User: The target is a DUF86 domain-containing protein from a Desulfurococcaceae archaeon.

Target sequence: MSEVPVSCYSEALRLVKDAVDSYVKYRKDGRLSDLKHALASLLRSYVLLLEGRYLPELDLTNLASIALDKGIISRELYSDVVTANLILNGYLSSDLSFVEEVFNKLLDKLSKHDPYVSQQMYLFRY

Starting minibinder sequence: QYNFGGNPEGMRRVIRQAEAILRRAEDVRDPDLRQLVEGLRLLVDRVKARPEEATPRDEKILAEHIEALQAGGIPAV

Structure prediction before any mutation:
């Protein structure tokens, strides 16, 4: 793993916290926009940590594609993100529990990939 | 022939329909339809890789892709 600039780590940790906070809010209010924001913030933090640099604003599937290319997520999890994006954008009418499962899978994978981030994510989740 | 868990007849039908759409979708250029085609291809591949783990949820999501793509003008037959 390339050395990550301190400013990238700080932003990635902020994005993880934002993702978890948005997900907790979604669990309380049931709003699709909070779930979408949670997933987007989590994937953005994923890319910042994996690439070690700032990238232009990318959509969910482009962010997940980078994670797939780096070998951090499986083709199966990538397929799940594509499906979740279709649900979030209204192309599919499947229930949001699928998207919730995708969010939790990605959070788990991120925590296992970077032990330093895992420690910080643990503190933020509680 | 794949041995799907649960109700395999329904799953076999939707997989057959999905494969017909995928064959016809090579030249589809509409960005929204391309996203659906990409999602459909990935899900078909995932289900066929582990057919015994296929669920009614997988079948429903496959059927939703098929319905959306048919509405976009790509026949399943």
């Amino acid at each position: 793993m390339s050395e990550v600039p301190v400013s990238c780590y700080s932003e990635a940790l902020r994005l993880v916290k934002d993702a978890v906070d948005s997900y907790v809010k979604y669990r309380k209010d049931g709003r699709l926009s909070d779930l979408k924001h949670a997933l987007a913030s989590l994937l953005r933090s994923y890319v910042l940590l994996l690439e070690g640099r700032y990238l232009p604003e990318l959509d969910l599937t482009n962010l997940a594609s980078i994670a797939l290319d780096k070998g951090i997520i499986s083709r199966e999890l990538y397929s799940d993100v594509v499906t979740a994006n279709l649900i979030l954008n209204g192309y599919l009418s499947s229930d949001l529990s699928f998207v919730e499962e995708v969010f939790n899978k990605l959070l788990d994978k991120l925590s296992k990939h970077d032990p330093y981030v895992s420690q910080q994510m643990y503190l933020f989740r509680y | 022939q794949y041995n799907f868990g649960g109700n395999p007849e329904g799953m076999r039908r939707v997989i057959r329909q999905a494969e017909a759409i995928l064959r016809r979708a090579e030249d589809v250029r509409d960005p929204d339809l391309r996203q659906l085609v990409e999602g459909l291809r990935l899900l078909v591949d995932r289900v066929k890789a582990r057919p015994e783990e296929a669920t009614p949820r997988d079948e429903k999501i496959l059927a939703e892709h098929i319905e959306a793509l048919q509405a976009g003008g790509i026949p399943a037959v």

All structures and binding effects discussed here are computed predictions, not measurements.

What happens with tyrosine in place of the binder's Arg57?

Expert: Predicted binding is greatly reduced. Arg57, on the binder's third helix, forms a salt bridge with the target's Glu101, hydrogen-bonds to Ser97 and rests against Phe98. With tyrosine, no reliable bound arrangement emerges, plausibly because a neutral ring cannot reproduce arginine's charge and flexible reach. The starting design remains the current lead.

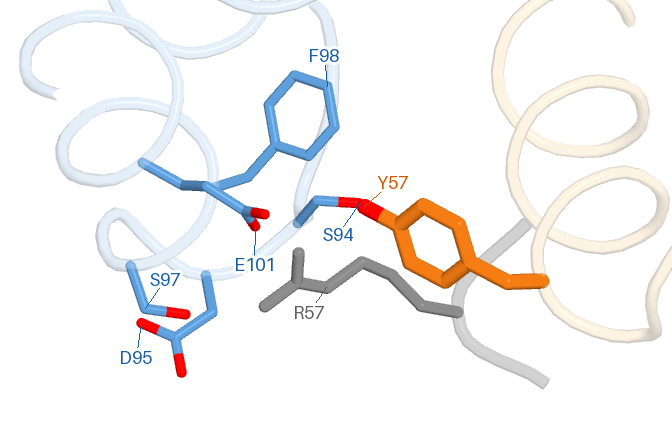
Tyrosine in place of Arg57 near the target's Ser97, Phe98 and Glu101, with the old side chain gray, the new one orange and target residues blue. Here and below, any dashes link polar atoms that lie close in one sampled model; the text counts only contacts that most of the models share.

User: And glutamate in place of the binder's Gln35?

Expert: Predicted binding is essentially unchanged, so the current lead stays. On the second helix, Gln35 only grazes the target's Asn85 and Leu86. Glutamate also brushes Asn89 and Tyr91, but such light contact seems to make the charge unimportant.

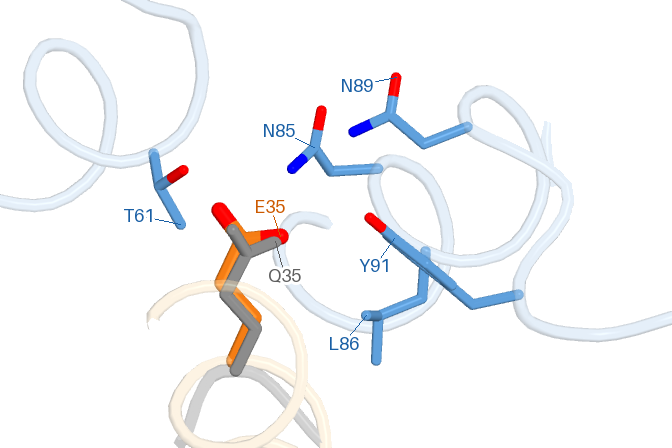
Glutamate in place of Gln35, near the target's Asn85, Leu86, Asn89 and Tyr91.

User: What about histidine in place of the binder's Arg46?

Expert: The variant is about as likely to bind, by the model, and is not kept. Arg46, on the second helix, lies against the target's Glu76 and pairs with Asp80. Histidine instead hydrogen-bonds to the target's Ser65 and meets Leu68 and Tyr78. The binder sits differently, so this does not show that the residues are interchangeable in the original arrangement.

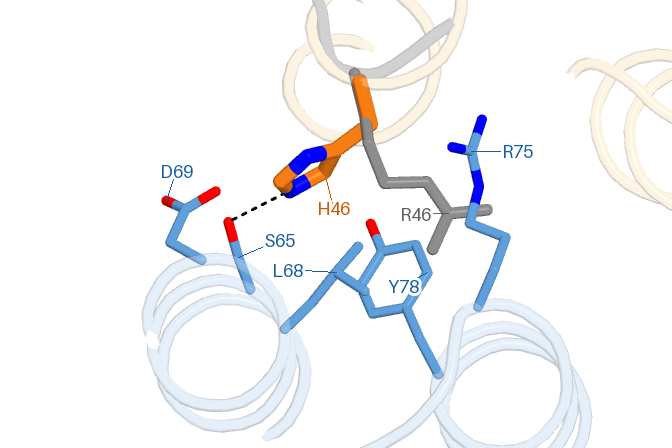
Histidine in place of Arg46, with the old binder laid onto the new pose, near the target's Ser65, Leu68 and Tyr78.

User: Suppose the binder has tyrosine in place of Asp32, arginine in place of Glu38, methionine in place of Leu42 and phenylalanine in place of His65?

Expert: The modelled interface deteriorates sharply, and the set is dropped. In the current lead, Asp32 touches and hydrogen-bonds to the target's Tyr91, while Glu38 skims Tyr78. Leu42 nestles against the target's Tyr78, Ser79 and Val82, and His65 against Leu86 and Leu92. The variant has no dependable placement, and no single replacement can be blamed.

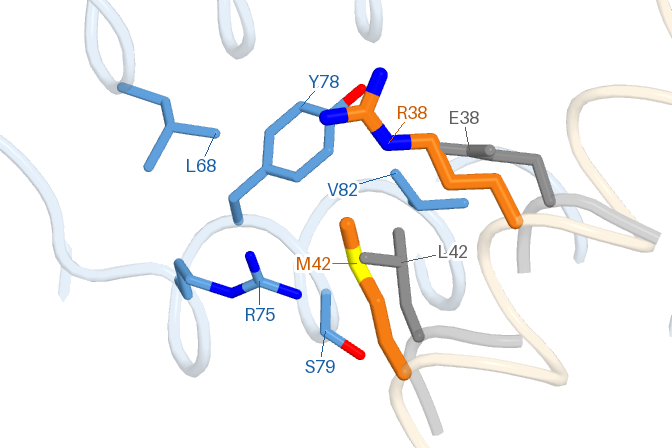
Methionine in place of Leu42 and arginine in place of Glu38, near the target's Tyr78, Ser79 and Val82.

User: How does tyrosine do in place of the binder's Ile61?

Expert: Predicted binding is reduced, so isoleucine stays. From the third helix it contacts the target's Thr83 and Phe98. Tyrosine keeps both and reaches Ile87, so lost contacts are not the explanation. Its bulk or polar hydroxyl may suit this largely nonpolar patch poorly.

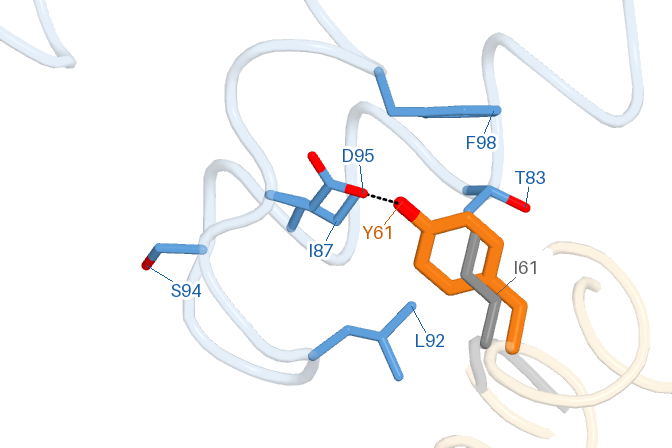
Tyrosine in place of Ile61, near the target's Thr83, Ile87 and Phe98.

User: And leucine in place of the binder's Ala68?

Expert: This variant is less likely to bind, by the model, and is set aside. Ala68, on the third helix, grazes the target's Tyr91, and leucine only brushes Tyr91 and Leu92. The binder's Gln35 gains contact with the target's Tyr91, and its Glu64 with Leu92, but its Leu36 loses Leu86. The larger side chain may disturb neighbouring packing.

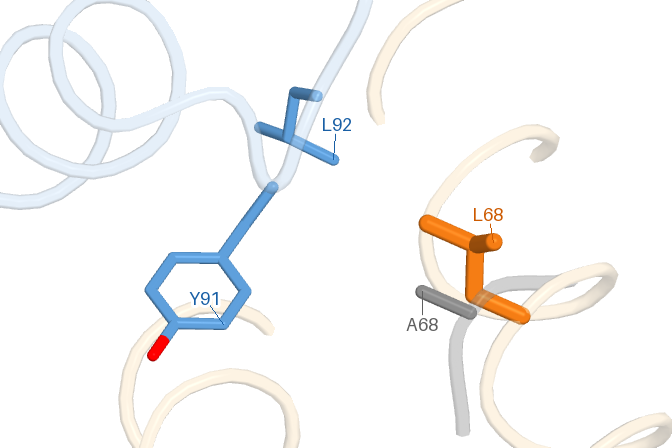
Leucine in place of Ala68, near the target's Tyr91 and Leu92.

User: What does phenylalanine do in place of the binder's Leu42?

Expert: Predicted binding is severely reduced, and leucine is retained. It fits against the target's Tyr78, Ser79 and Val82 from the second helix, whereas the variant yields no trustworthy complex. Both residues are hydrophobic, which suggests that the rigid ring is the wrong shape or size.

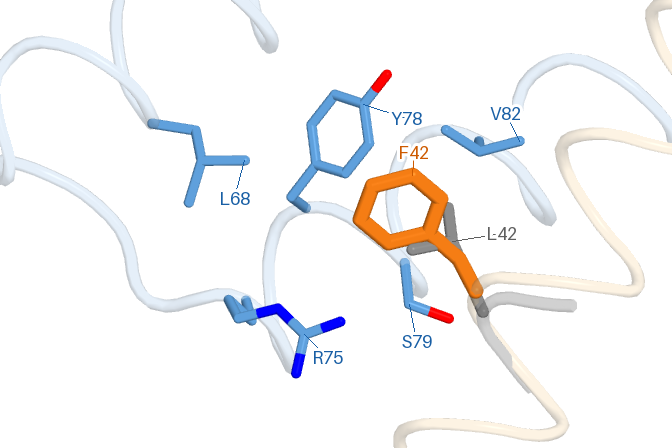
Phenylalanine in place of Leu42, near the target's Tyr78, Ser79 and Val82.

User: What about lysine in place of the binder's Glu53?

Expert: The modelled interface improves, and this variant becomes the current lead. Neither residue at this loop position touches the target consistently, so contacts do not explain the gain. The charge reversal might act at a distance or through the binder's own structure.

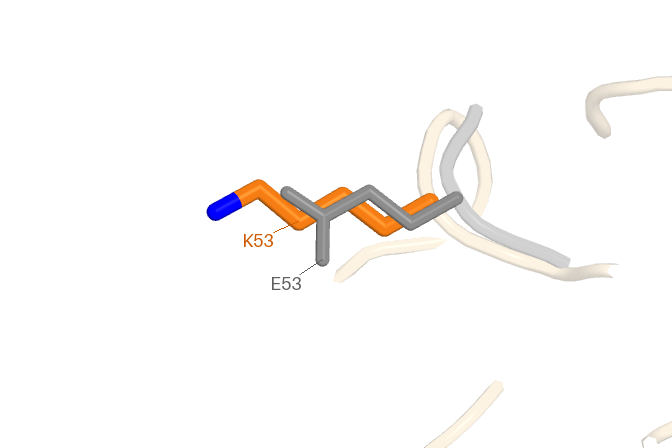
Lysine in place of Glu53, with no target residue close enough to draw.

User: And histidine in place of the binder's Glu38?

Expert: Predicted binding is improved, and histidine joins Lys53 in the current lead. Before this replacement, Glu38 on the second helix hydrogen-bonds to the target's Tyr78. Histidine preserves that bond while pressing against Tyr78 and Val82. Its ring probably helps by combining a polar group with a flat packing surface.

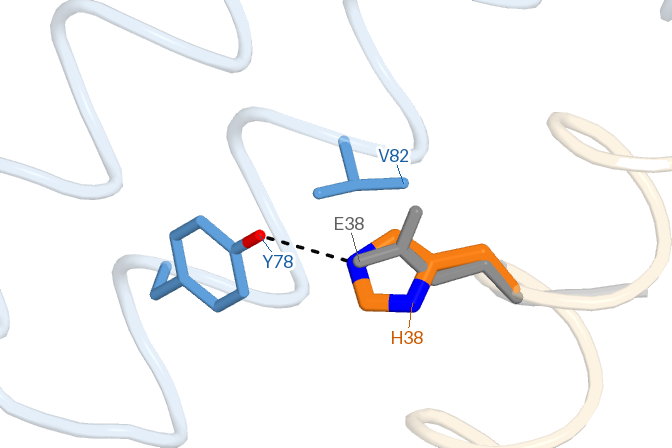
Histidine in place of Glu38, near the target's Tyr78 and Val82.

User: Suppose the binder has glycine in place of Ala25, valine in place of Asp32, glutamine in place of Glu64 and tyrosine in place of His65?

Expert: The variant is more likely to bind, by the model, and all four replacements enter the current lead. Position 25, on the first helix, has no lasting target contact either way. Val32, on the second, still leans on the target's Tyr91 but gives up aspartate's hydrogen bond.

On the third helix, Gln64 keeps glutamate's contacts with the target's Ser93 and Ser94, except the bond to Ser94's backbone. Tyr65 retains the target's Leu86 and Leu92 and adds packing and a hydrogen bond with Thr83. Meanwhile, the binder's His38 stops packing against the target's Tyr78, and its Ile61 leaves Thr83. Tyrosine's reach may help, but its contribution is not isolated.

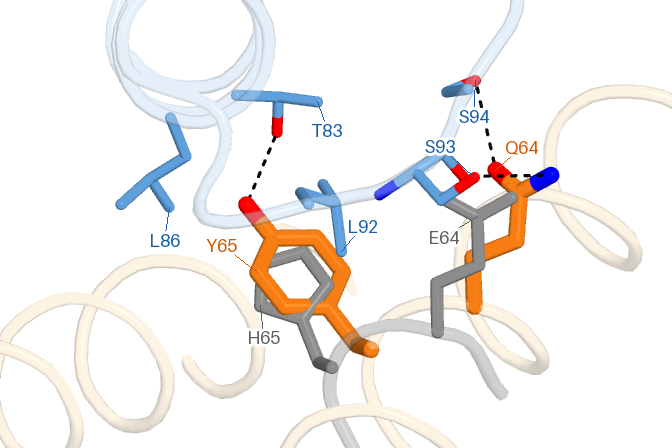
Glutamine in place of Glu64 and tyrosine in place of His65, near the target's Thr83, Leu86, Leu92, Ser93 and Ser94.

User: In this background, what about glutamate in place of the binder's Gln35?

Expert: Again the modelled interface holds level, and glutamine stays. Both residues skim the target's Asn85 and Leu86, and glutamine also Tyr91. The binder's Leu36 loses the target's Tyr91 and Leu92, without evident cost.

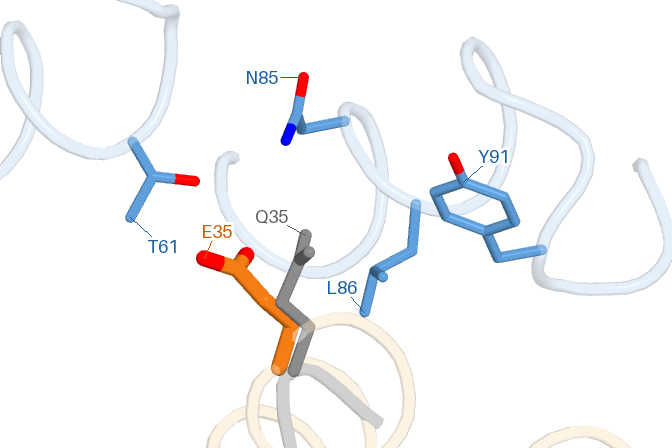
Glutamate in place of Gln35, near the target's Asn85, Leu86 and Tyr91.

User: And aspartate in place of the binder's Glu19?

Expert: Predicted binding is about the same, and the current lead stands. The replacement shortens a first-helix side chain but preserves its charge, and neither form engages the target steadily.

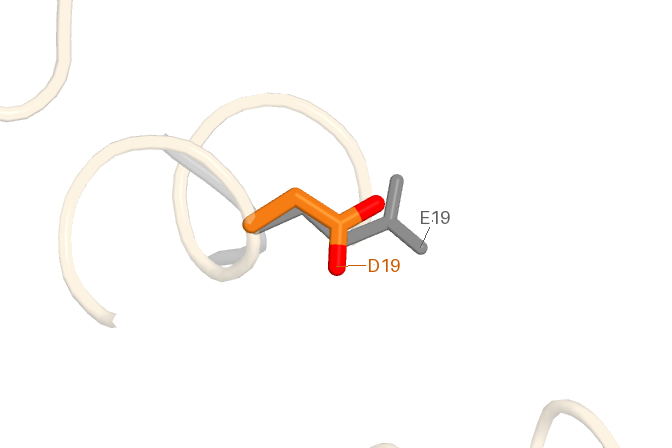
Aspartate in place of Glu19, with no target residue close enough to draw.

User: How does alanine do in place of the binder's Val44?

Expert: The variant is no more or less likely to bind, by the model, so valine remains. Although on the second helix, neither residue makes sustained contact with the target.

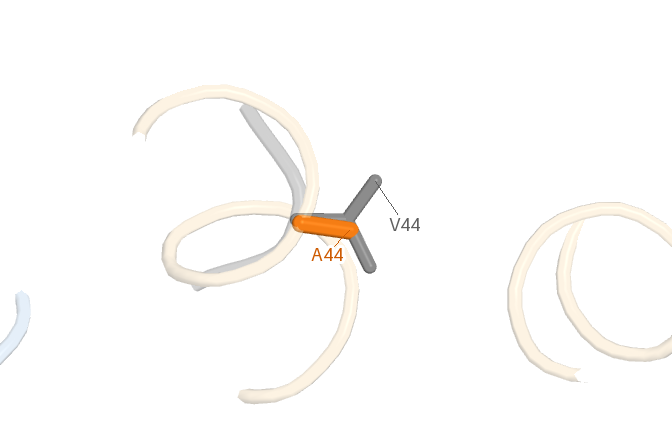
Alanine in place of Val44, with no target residue close enough to draw.

User: What about leucine in place of the binder's Glu59?

Expert: The modelled interface hardly changes, and the replacement is not adopted. Neither side chain at this third-helix position holds a target contact. The binder's Arg46 gains a hydrogen bond to the backbone of the target's Glu76, with no apparent benefit.

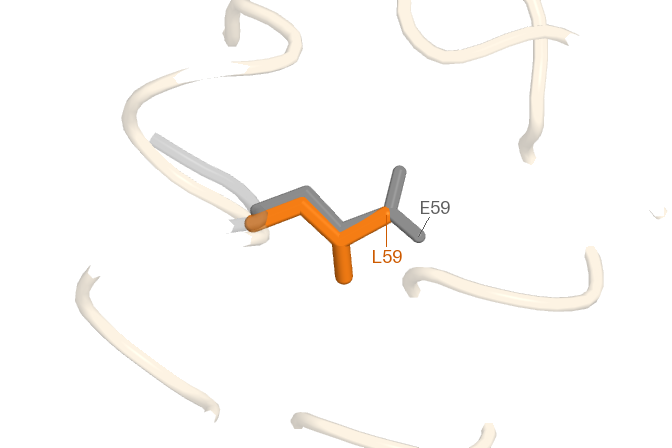
Leucine in place of Glu59, with no target residue close enough to draw.

User: And glutamate back in place of the binder's Gln64?

Expert: Predicted binding is practically unchanged, so glutamine stays. Glutamate loses the bond to the backbone of the target's Ser93, but still touches Ser93 and Ser94 and hydrogen-bonds to the latter. This suggests that glutamine was not essential to the earlier combined gain.

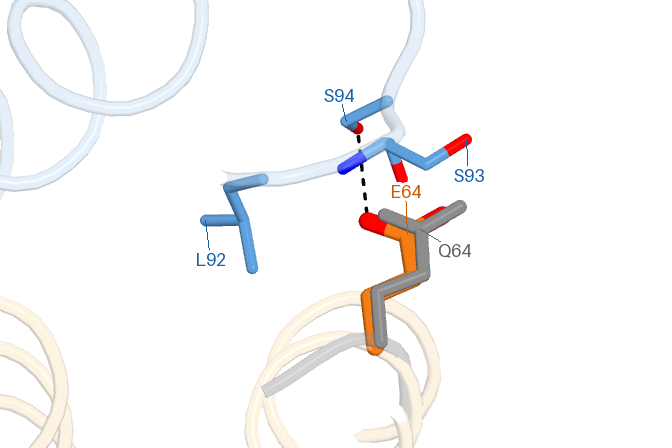
Glutamate in place of Gln64, near the target's Ser93 and Ser94.

User: What does leucine in place of the binder's Ala68 do now?

Expert: The modelled interface deteriorates greatly, and alanine is kept. Both residues only graze the target's Tyr91 and Leu92. However, the binder's Leu36 loses those same partners, and its Tyr65 stops packing against the target's Thr83. The binder's Ile61 regains Thr83 and its Gln64 adds a hydrogen bond to the target's Ser93, apparently without compensating. In both backgrounds, extra bulk here seems to unsettle the binder's Leu36.

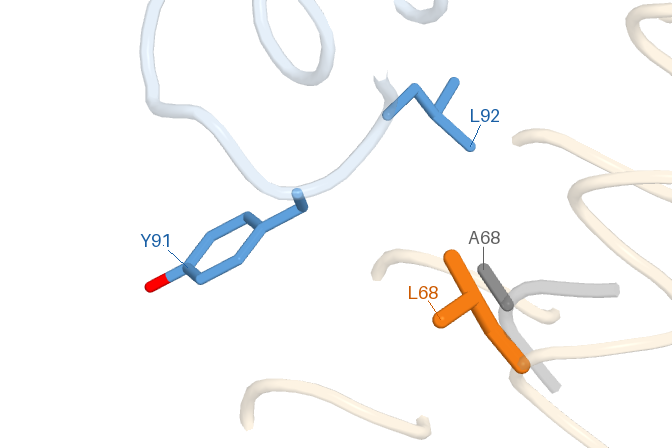
Leucine in place of Ala68, near the target's Tyr91 and Leu92.

User: And isoleucine in place of the binder's Val32?

Expert: Predicted binding stays about level, and valine remains. Either branched side chain rests on the target's Tyr91. The salt bridge between the binder's Arg46 and the target's Asp80 disappears, suggesting that it is dispensable here.

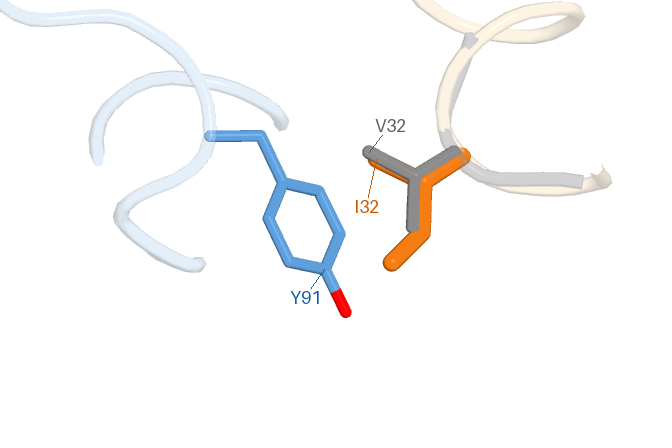
Isoleucine in place of Val32, near the target's Tyr91.

User: Which design comes out best overall?

Expert: The current lead, carrying Gly25, Val32, His38, Lys53, Gln64 and Tyr65. It has a confidently modelled interface and is far more likely to bind than the starting design, by the model.

Final sequence: QYNFGGNPEGMRRVIRQAEAILRRGEDVRDPVLRQLVHGLRLLVDRVKARPEKATPRDEKILAQYIEALQAGGIPAV

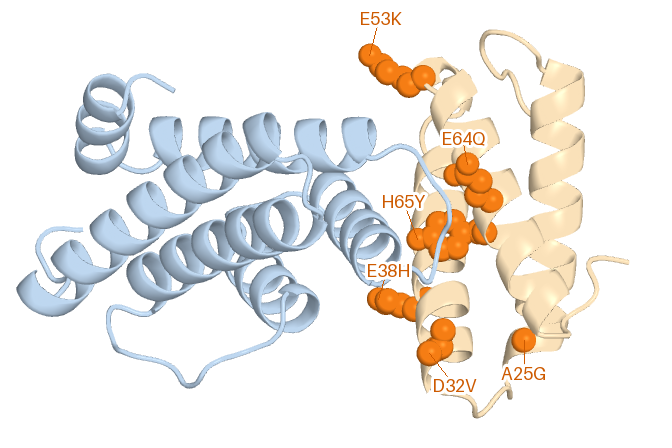
The final complex, with the target pale blue, the binder pale orange and side chains that differ from the start as orange spheres.

User: What does this target want from a binder?

Expert: The predictions favor two helices presenting compact hydrophobic residues among polar partners. On the binder's second helix, Leu42 fits the target's Tyr78, Ser79 and Val82, while His38 hydrogen-bonds to Tyr78 and touches Val82. The binder's Leu36 covers the target's Leu86, Tyr91 and Leu92, and valine or isoleucine at binder position 32 meets Tyr91. The binder's Arg46 pairs with the target's Asp80, though that seems optional.

On the third helix, they favor Arg57 facing the target's Glu101 and Ser97, Ile61 against its Phe98, and glutamine or glutamate at 64 beside its Ser93 and Ser94. The binder's Tyr65 spans the target's Thr83, Leu86 and Leu92, although it was tested only with other replacements. Lysine at binder position 53 is favored without steady contact.

The predictions argue against phenylalanine at binder position 42, tyrosine at 57 or 61, and leucine at 68, where small alanine fares better.